# Editing a nanobody against a Campylobacter ureolyticus toxin

The target was the RelE/ParE family toxin component of a toxin-antitoxin system from Campylobacter ureolyticus.

Target sequence: MIIYSSRFYKELENITAFILKDSQQRALKFSDELFLKIENIPNHPLAYPEYKDNEFIRKLIYKKYVIPFEILKDDIYILGIFKNNLWSK

Starting nanobody, numbered sequentially along the chain: QVQLQESGGGLVQAGGSLRLSCAASGTFFISLSMGWYRQAPGKEREFVAAIIIGDFKLYADSVKGRFTISRDNAKNTVYLQMNSLKPEDTAVYYCAVYEITLGTGGLEYYWGQGTQVTVSS

Structure prediction before any mutation:
């Protein structure tokens, strides 16, 4: 099961609000493609690279954005979304 | 192939509320991504709100805090709750369903017929 953190939603809201100022079409496409890629994580969760030195956090990369996540039993916890080098747990 | 039926428009005083509904039918393109656009006379159609996979919602700046989009997946119906209405909200409101074409990443829109919202001062 995929569980989205409140931090992820807040960060995504900020990103999409920025894109929306330029193009609603790009904001919608970005959001749909992102969620489709996240929904694919459970198919092969261990195929995703580890985030930095943390063996418990993996990452999905979509365009310029990094989406850290962790696997807890049968659940995938989506921790956030950010451009390179600015995320800390 | 997708049929969209909007309802709930009408005439309302400034400060009032309306709730728009959009029922989607058809089997090929009922997606998790639906939205609302509006068009005032002589103006371009503009984005209002959308609801996508994971119940994530996007709002135009002009309606944030006043409008709420929601969805009943069992009925393939999306709703737009419009509160604190202003005369500048007067427009034809269009429901839209959109999908991403696999492989190309293209975005295809399917539009309803529109429902008139008129806000009097």
């Amino acid at each position: 099961m995929i569980i989205y953190s409140s931090r992820f939603y807040k960060e995504l809201e900020n990103i999409t609000a920025f894109i929306l100022k330029d193009s609603q079409q790009r904001a919608l496409k970005f959001s749909d493609e992102l969620f489709l890629k996240i929904e694919n994580i459970p198919n092969h969760p261990l195929a995703y690279p580890e985030y930095k030195d943390n063996e418990f956090i993996r990452k999905l990369i979509y365009k310029k954005y990094v989406i850290p996540f962790e696997i807890l039993k049968d659940d995938i916890y989506i921790l956030g979304i950010f451009k390179n080098n600015l995320w800390s747990k | 192939q997708v049929q969209l039926q909007e309802s709930g428009g009408g005439l309302v005083q400034a400060g009032g509320s309306l709730r728009l509904s959009c029922a989607a039918s058809g089997t090929f393109f009922i997606s998790l991504s639906m939205g609302w656009y509006r068009q005032a006379p002589g103006k371009e159609r503009e984005f209002v709100a959308a609801i996508i996979i994971g119940d994530f919602k996007l709002y135009a700046d002009s309606v944030k805090g006043r409008f709420t989009i929601s969805r009943d997946n069992a009925k393939n119906t999306v709703y737009l709750q419009m509160n604190s209405l202003k005369p500048e909200d007067t427009a034809v409101y269009y429901c839209a369903v959109y999908e991403i074409t696999l492989g190309t990443g293209g975005l295809e829109y399917y539009w309803g017929q529109g429902t008139q919202v008129t806000v009097s001062s």

All structures, and every gain, loss or unchanged result, were computed rather than measured.

## L58F/G105L

With L58F/G105L, computed binding went down. In CDR2, L58 had rested against target T16 and A27, and the larger phenylalanine also reached L20, L28 and S31. In CDR3, G105L exchanged a backbone hydrogen bond to target K29 for a glancing contact. Even with a new salt bridge from binder K64 to target E13 and a hydrogen bond from binder Y98 to target D32, the candidate did not displace the starting design as the baseline.

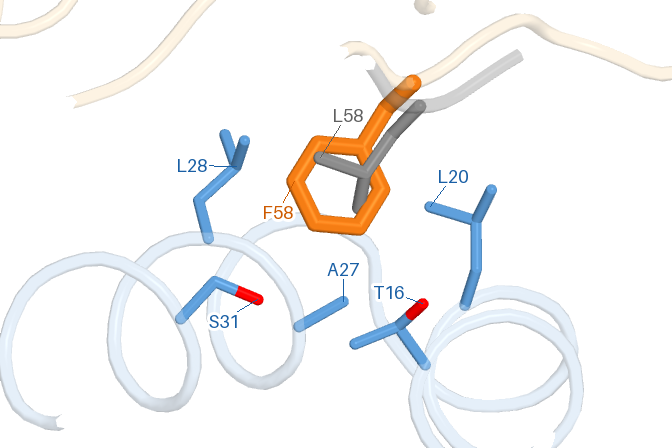
L58F is shown with the old side chain in gray, the new one in orange, and target T16, L20, A27, L28 and S31 in blue. Each close-up shows one of several predicted models, with close polar atoms joined by dashes; the text counts only contacts that most of the models share.

## L58F

On its own, L58F also underperformed the baseline in silico. The complex could not be modelled reliably, so the ring's contacts were uncertain, but phenylalanine was unfavorable here even without G105L.

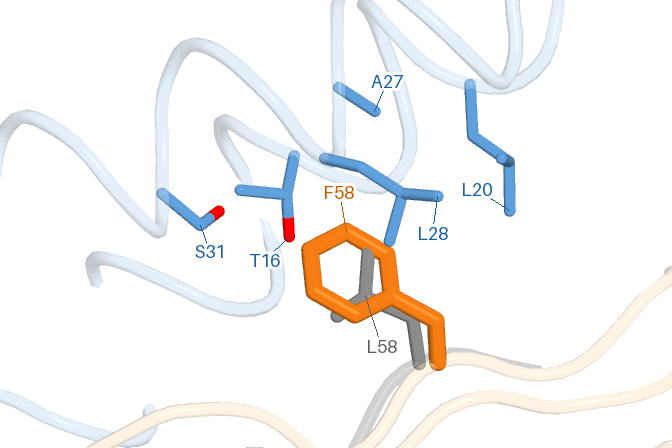
L58F is shown beside target T16, L20, A27, L28 and S31.

## L58W

L58W was predicted to be severely damaging. Again no dependable binding geometry emerged. Since tryptophan cost more than phenylalanine, the space beside target T16 and A27 probably suited a compact side chain better than an aromatic ring.

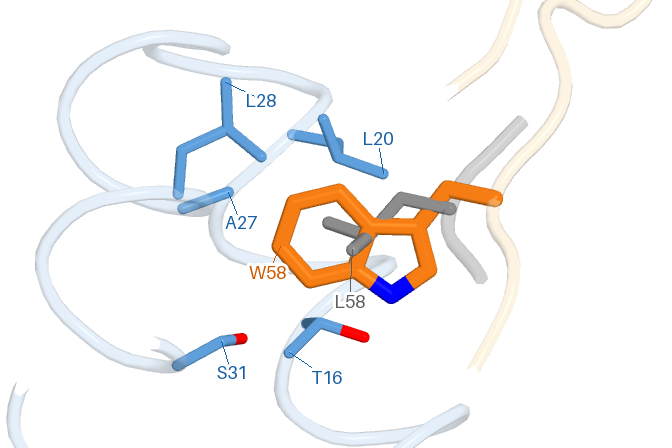
L58W appears with target T16, L20, A27, L28 and S31.

## S33M/G105L/L107K

The candidate S33M/G105L/L107K was far less likely to bind, by the model. In the baseline, S33 in CDR1 hydrogen-bonded to target D32, the G105 backbone bonded to target K29, and L107 in CDR3 lay against target Q25. Methionine lacks serine's hydroxyl, and lysine might have been repelled by K29, but the candidate had no reliable placement and no single edit could be blamed.

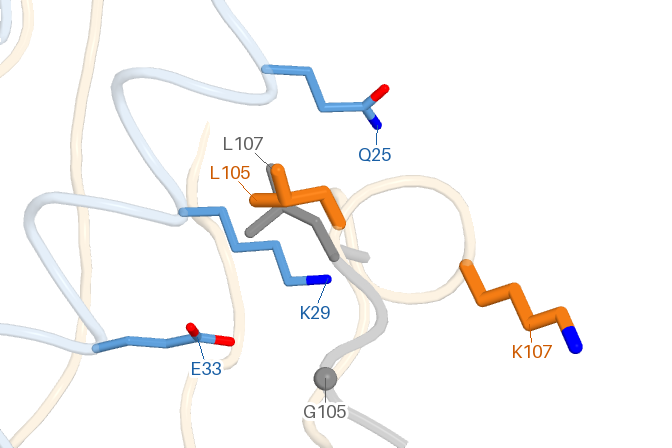
G105L and L107K are laid onto the earlier design's pose near target Q25, K29 and E33.

## I53H/L58I/I100L

I53H/L58I/I100L outperformed the baseline in silico. In CDR2, I53 had contacted target F35 and L36. Histidine kept F35 and reached E39, forming a hydrogen bond that an isoleucine side chain cannot make. Binder I58 retained target T16 and traded A27 for L20, while L100 in CDR3 kept target K29 and E33 but left D32.

The new bond may have offset the loss of another, between the binder's G54 backbone and target Y9, although the contributions were not separated. All three edits entered the baseline.

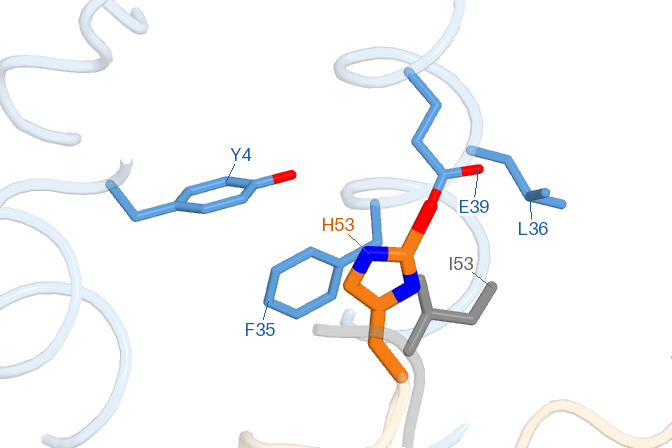
I53H is shown with target Y4, F35, L36 and E39.

## G54A/E99R

Computed binding went up with G54A/E99R, and both edits were carried forward. Neither position 54 in CDR2 nor 99 in CDR3 touched the target consistently before or after, though binder L100 gained contact with target D32. Alanine restricts backbone freedom and arginine reverses the charge, so loop shape or electrostatics may have mattered, but the contacts did not establish a cause.

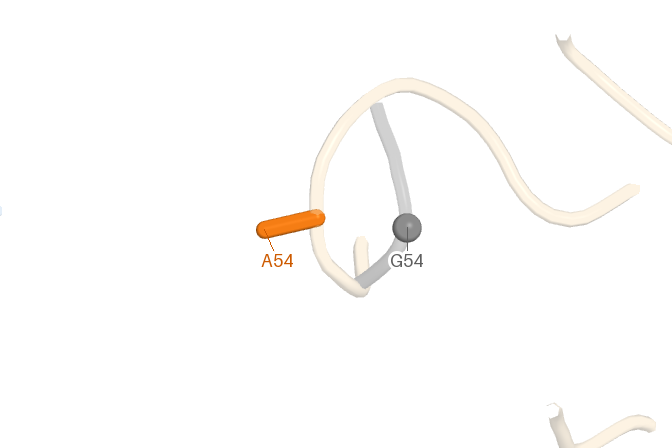
G54A is shown with no target residue close enough to be drawn.

## I52V/I58T/T104P

I52V/I58T/T104P was predicted to be damaging. In CDR2, valine preserved the contacts of I52 with target S31, D32 and F35, while position 104 in CDR3 stayed out of steady contact. Binder I58 had sat against target T16, whereas the smaller, more polar threonine only grazed T16 and L20. Looser nonpolar packing was a plausible cause, though proline could also have altered its loop.

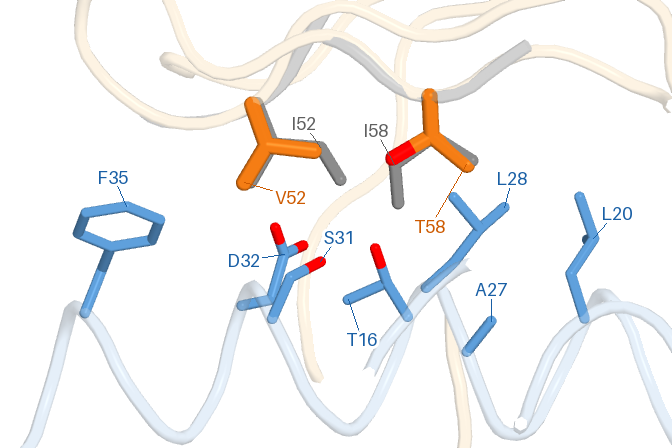
I52V and I58T appear with target T16, L20, A27, L28, S31, D32 and F35.

## E108K

E108K was predicted to be tolerated, with essentially no change, and was not retained. Neither side chain at this CDR3 position held a target contact, which may explain why reversing the charge mattered little. A new contact between binder Y98 and target D32 brought no evident benefit.

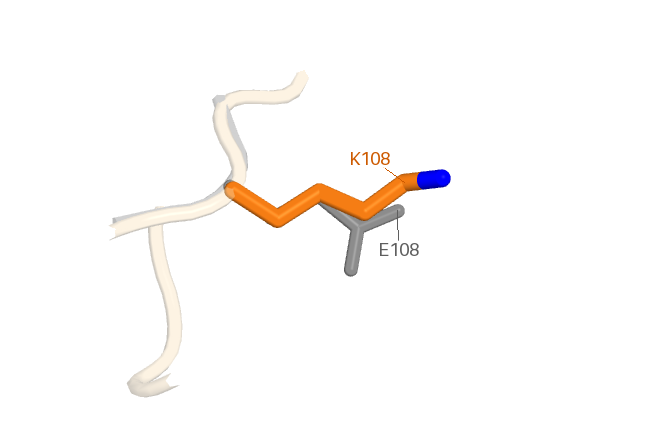
E108K is shown without target residues, none being near enough to draw.

## F56H/L100K/L107D

Computed binding went down sharply with F56H/L100K/L107D. In CDR2, F56 had spanned target Y9, L12, E13, T16, S31 and F35. Histidine kept only L12, T16 and F35, adding a hydrogen bond to T16. Binder K100 left target K29, D32 and E33 for L36, and D107 replaced packing against target Q25 and K29 with a salt bridge to K29.

The binder also lost its G105 backbone bond to K29 and its Y98 contact with target L28. The new polar pairings apparently could not repay these combined losses.

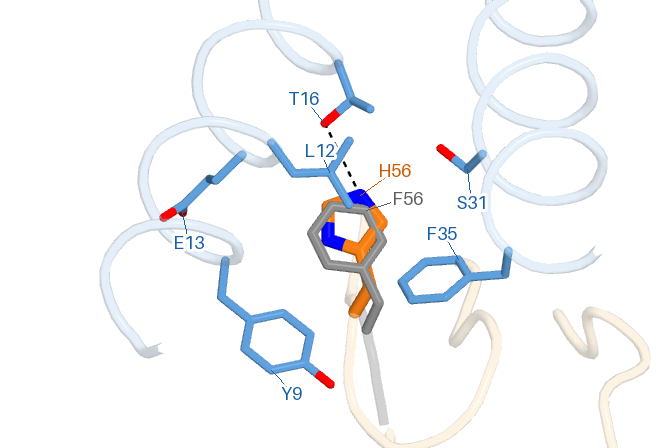
F56H is shown among target Y9, L12, E13, T16, S31 and F35.

## Y109E

By the model, Y109E made the nanobody less likely to bind. This CDR3 tyrosine had only brushed target Q24, Q25 and L28, and glutamate made no lasting contact. Elsewhere, the binder's framework Y37 lost its hydrogen bond to target Q24, F47 parted from target L28, and H53 from target Y4. The tyrosine may therefore have helped position other parts of the interface.

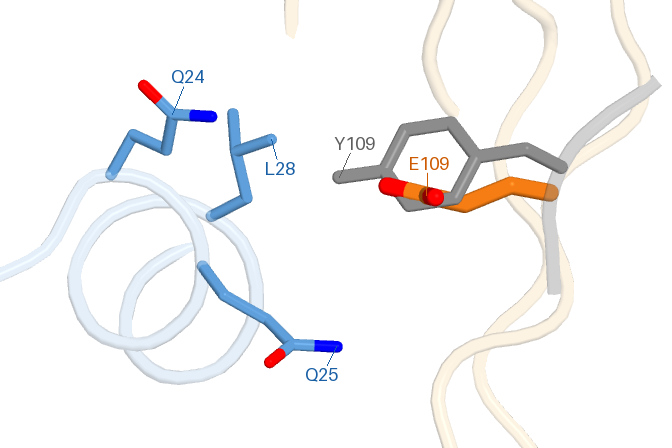
Y109E appears beside target Q24, Q25 and L28.

## S33F/L100Y/L107M

S33F/L100Y/L107M underperformed in silico by a wide margin. Binder F33 still touched target D32 but could not supply serine's hydrogen bond. Y100 kept target K29 and E33, bonded to E33 and traded D32 for L36, while M107 kept target K29 but lost Q25. The binder's G105 backbone bond to K29 also disappeared. Placing a nonpolar ring against the D32 carboxylate was one likely cost, though it was not tested alone.

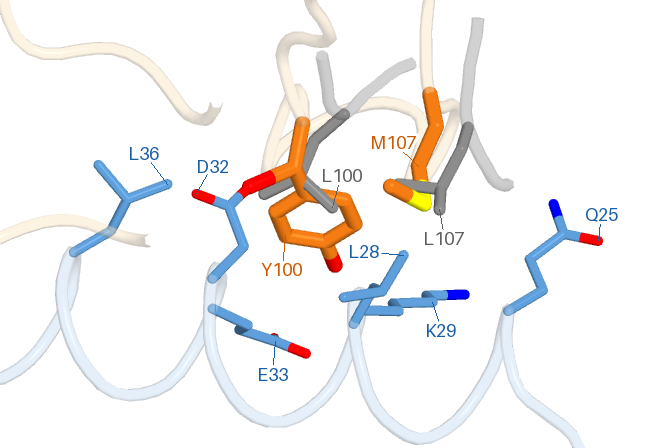
L100Y and L107M are shown with target Q25, L28, K29, D32, E33 and L36.

## I52N

I52N was predicted to be strongly advantageous and joined the baseline. Isoleucine had pressed against target S31, D32 and F35, which asparagine only skimmed. Its CDR2 neighbors rearranged: A50 gained target L28, A54 gained target F35, and H53 moved from target Y4 and F35 to L36. A compact polar amide may have suited the surroundings of S31 and D32 better, letting the rest of the loop settle onto nonpolar surface.

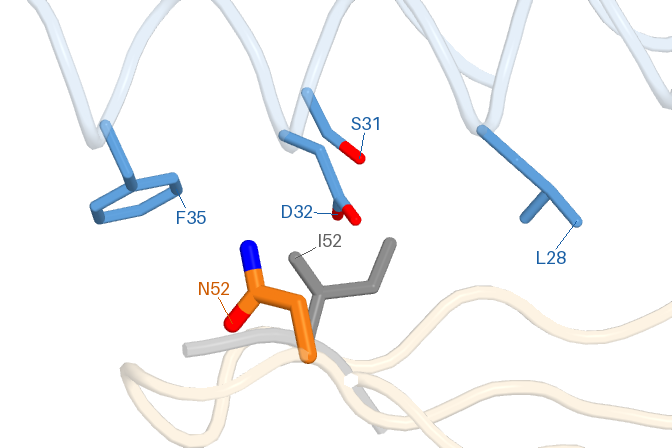
I52N is shown near target L28, S31, D32 and F35.

## N52Y

With N52Y, computed binding fell steeply. No trustworthy arrangement of the complex was found. Tyrosine was probably too bulky for the place beside target S31, D32 and F35 where asparagine had made only light contact.

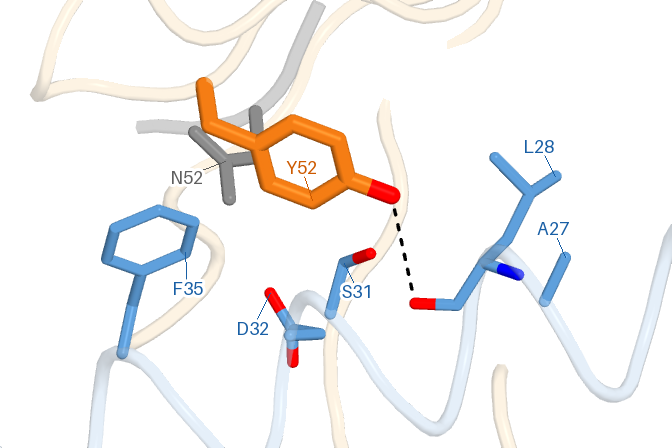
N52Y appears with target A27, L28, S31, D32 and F35.

## L107T

The L107T candidate was less likely to bind than the baseline, according to the model. Leucine had covered target Q25, L28 and K29, whereas threonine made no persistent contact. The shorter side chain apparently could not reach L28 or the nonpolar stems of Q25 and K29, and a new hydrogen bond from binder N52 to target D32 did not compensate.

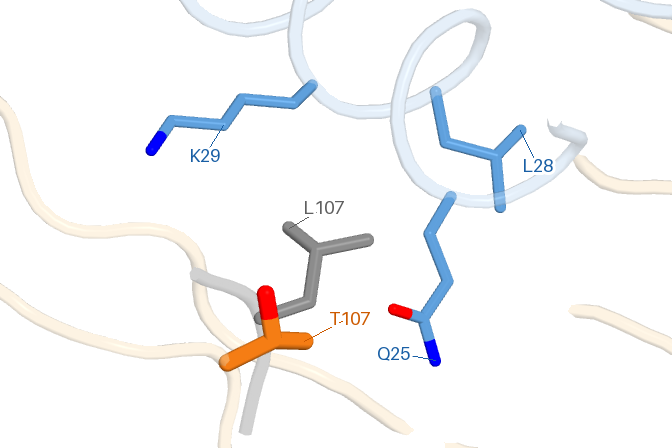
L107T is shown beside target Q25, L28 and K29.

## N52V

N52V underperformed the baseline in silico. Valine restored close contact with target S31, D32 and F35, and binder H53 returned from target L36 to Y4 and F35. Binder A50 lost target L28, and Y37 lost its packing against target Q24. This partial reversal of the I52N rearrangement suggested that nonpolar packing at position 52 came at the expense of better contacts elsewhere.

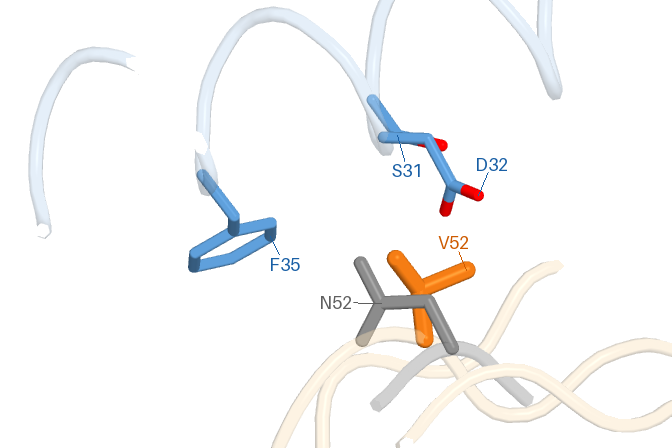
N52V appears with target S31, D32 and F35.

## S33R/H53Y/Y109L

S33R/H53Y/Y109L was predicted to be highly damaging. The edits replaced the hydrogen-bond partners of target D32 and E39, along with the tyrosine that lightly touched target Q24 and L28. Arginine can pair with aspartate but may have been too long here. Without a reliable structure, the cause remained unresolved.

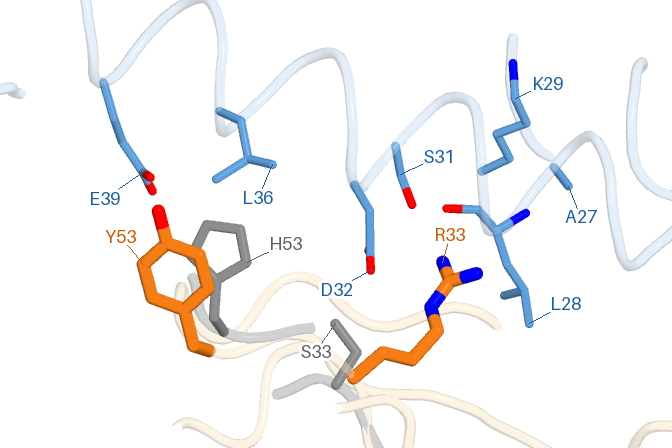
H53Y and S33R are laid onto the earlier design's pose with target A27, L28, K29, S31, D32, L36 and E39.

## A50L/H53N/G105Q

Computed binding went far down with A50L/H53N/G105Q. Binder L50 contacted target L28, as alanine had, so its bulk added no new partner. N53 lost histidine's contact with target L36 and its hydrogen bond to E39, which it now only grazed. Q105 gave up a faint contact with target K29.

Binder F56 lost target S31, and I58 lost target L20 and L28, although A54 gained target Y4 and a backbone bond to Y9. The pattern suggested an unfavorable shift of CDR2 that could not be assigned to one edit.

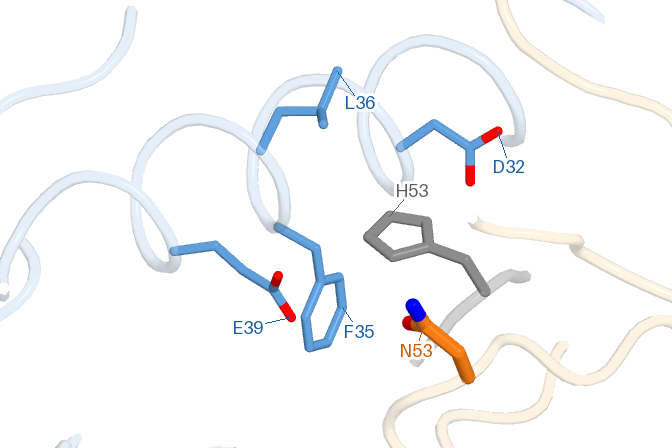
H53N is shown with target D32, F35, L36 and E39.

## The final design and what the target favored

The best design carried I52N/I53H/G54A/L58I/E99R/I100L. It far outperformed the starting nanobody in silico, and its interface with the target's helices was modelled with confidence.

Final sequence: QVQLQESGGGLVQAGGSLRLSCAASGTFFISLSMGWYRQAPGKEREFVAAINHADFKIYADSVKGRFTISRDNAKNTVYLQMNSLKPEDTAVYYCAVYRLTLGTGGLEYYWGQGTQVTVSS

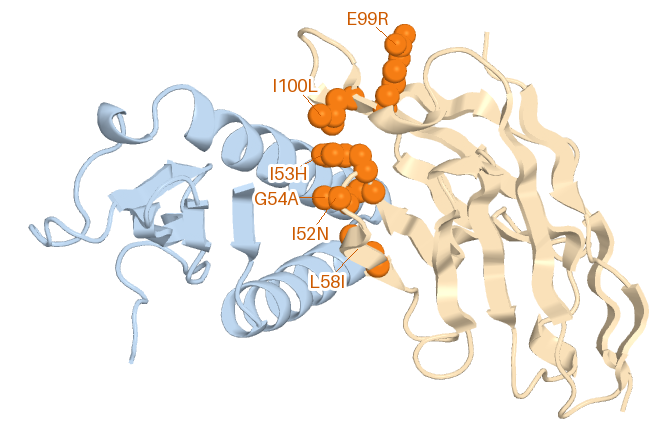
The whole final complex is shown with the target in pale blue, the binder in pale orange, and side chains that differ from the start as orange spheres.

The predictions favored nonpolar coverage of these helices. Aromatic binder F56 spanned the patch around target Y9, L12 and F35, and compact I58 met target T16, L20 and L28. Binder F47, A50 and Y98 also gathered around L28, and small A54 touched F35. Leucines at binder positions 100 and 107 flanked target K29, with the value of L107 supported by a single edit.

The favored polar partners were binder S33 for target D32, H53 for target E39, and Y37 for target Q24, although S33 and H53 were changed only in combinations and Y37 never was. The clearest preference was for a small polar asparagine at binder position 52, ahead of isoleucine, valine and tyrosine.

The predictions argued against aromatic bulk at binder positions 52 and 58, threonine at 107, glutamate at 109 and, less certainly, large side chains at 33. Extra hydrogen bonds or salt bridges did not rescue candidates that gave up the packing of F56 or L107.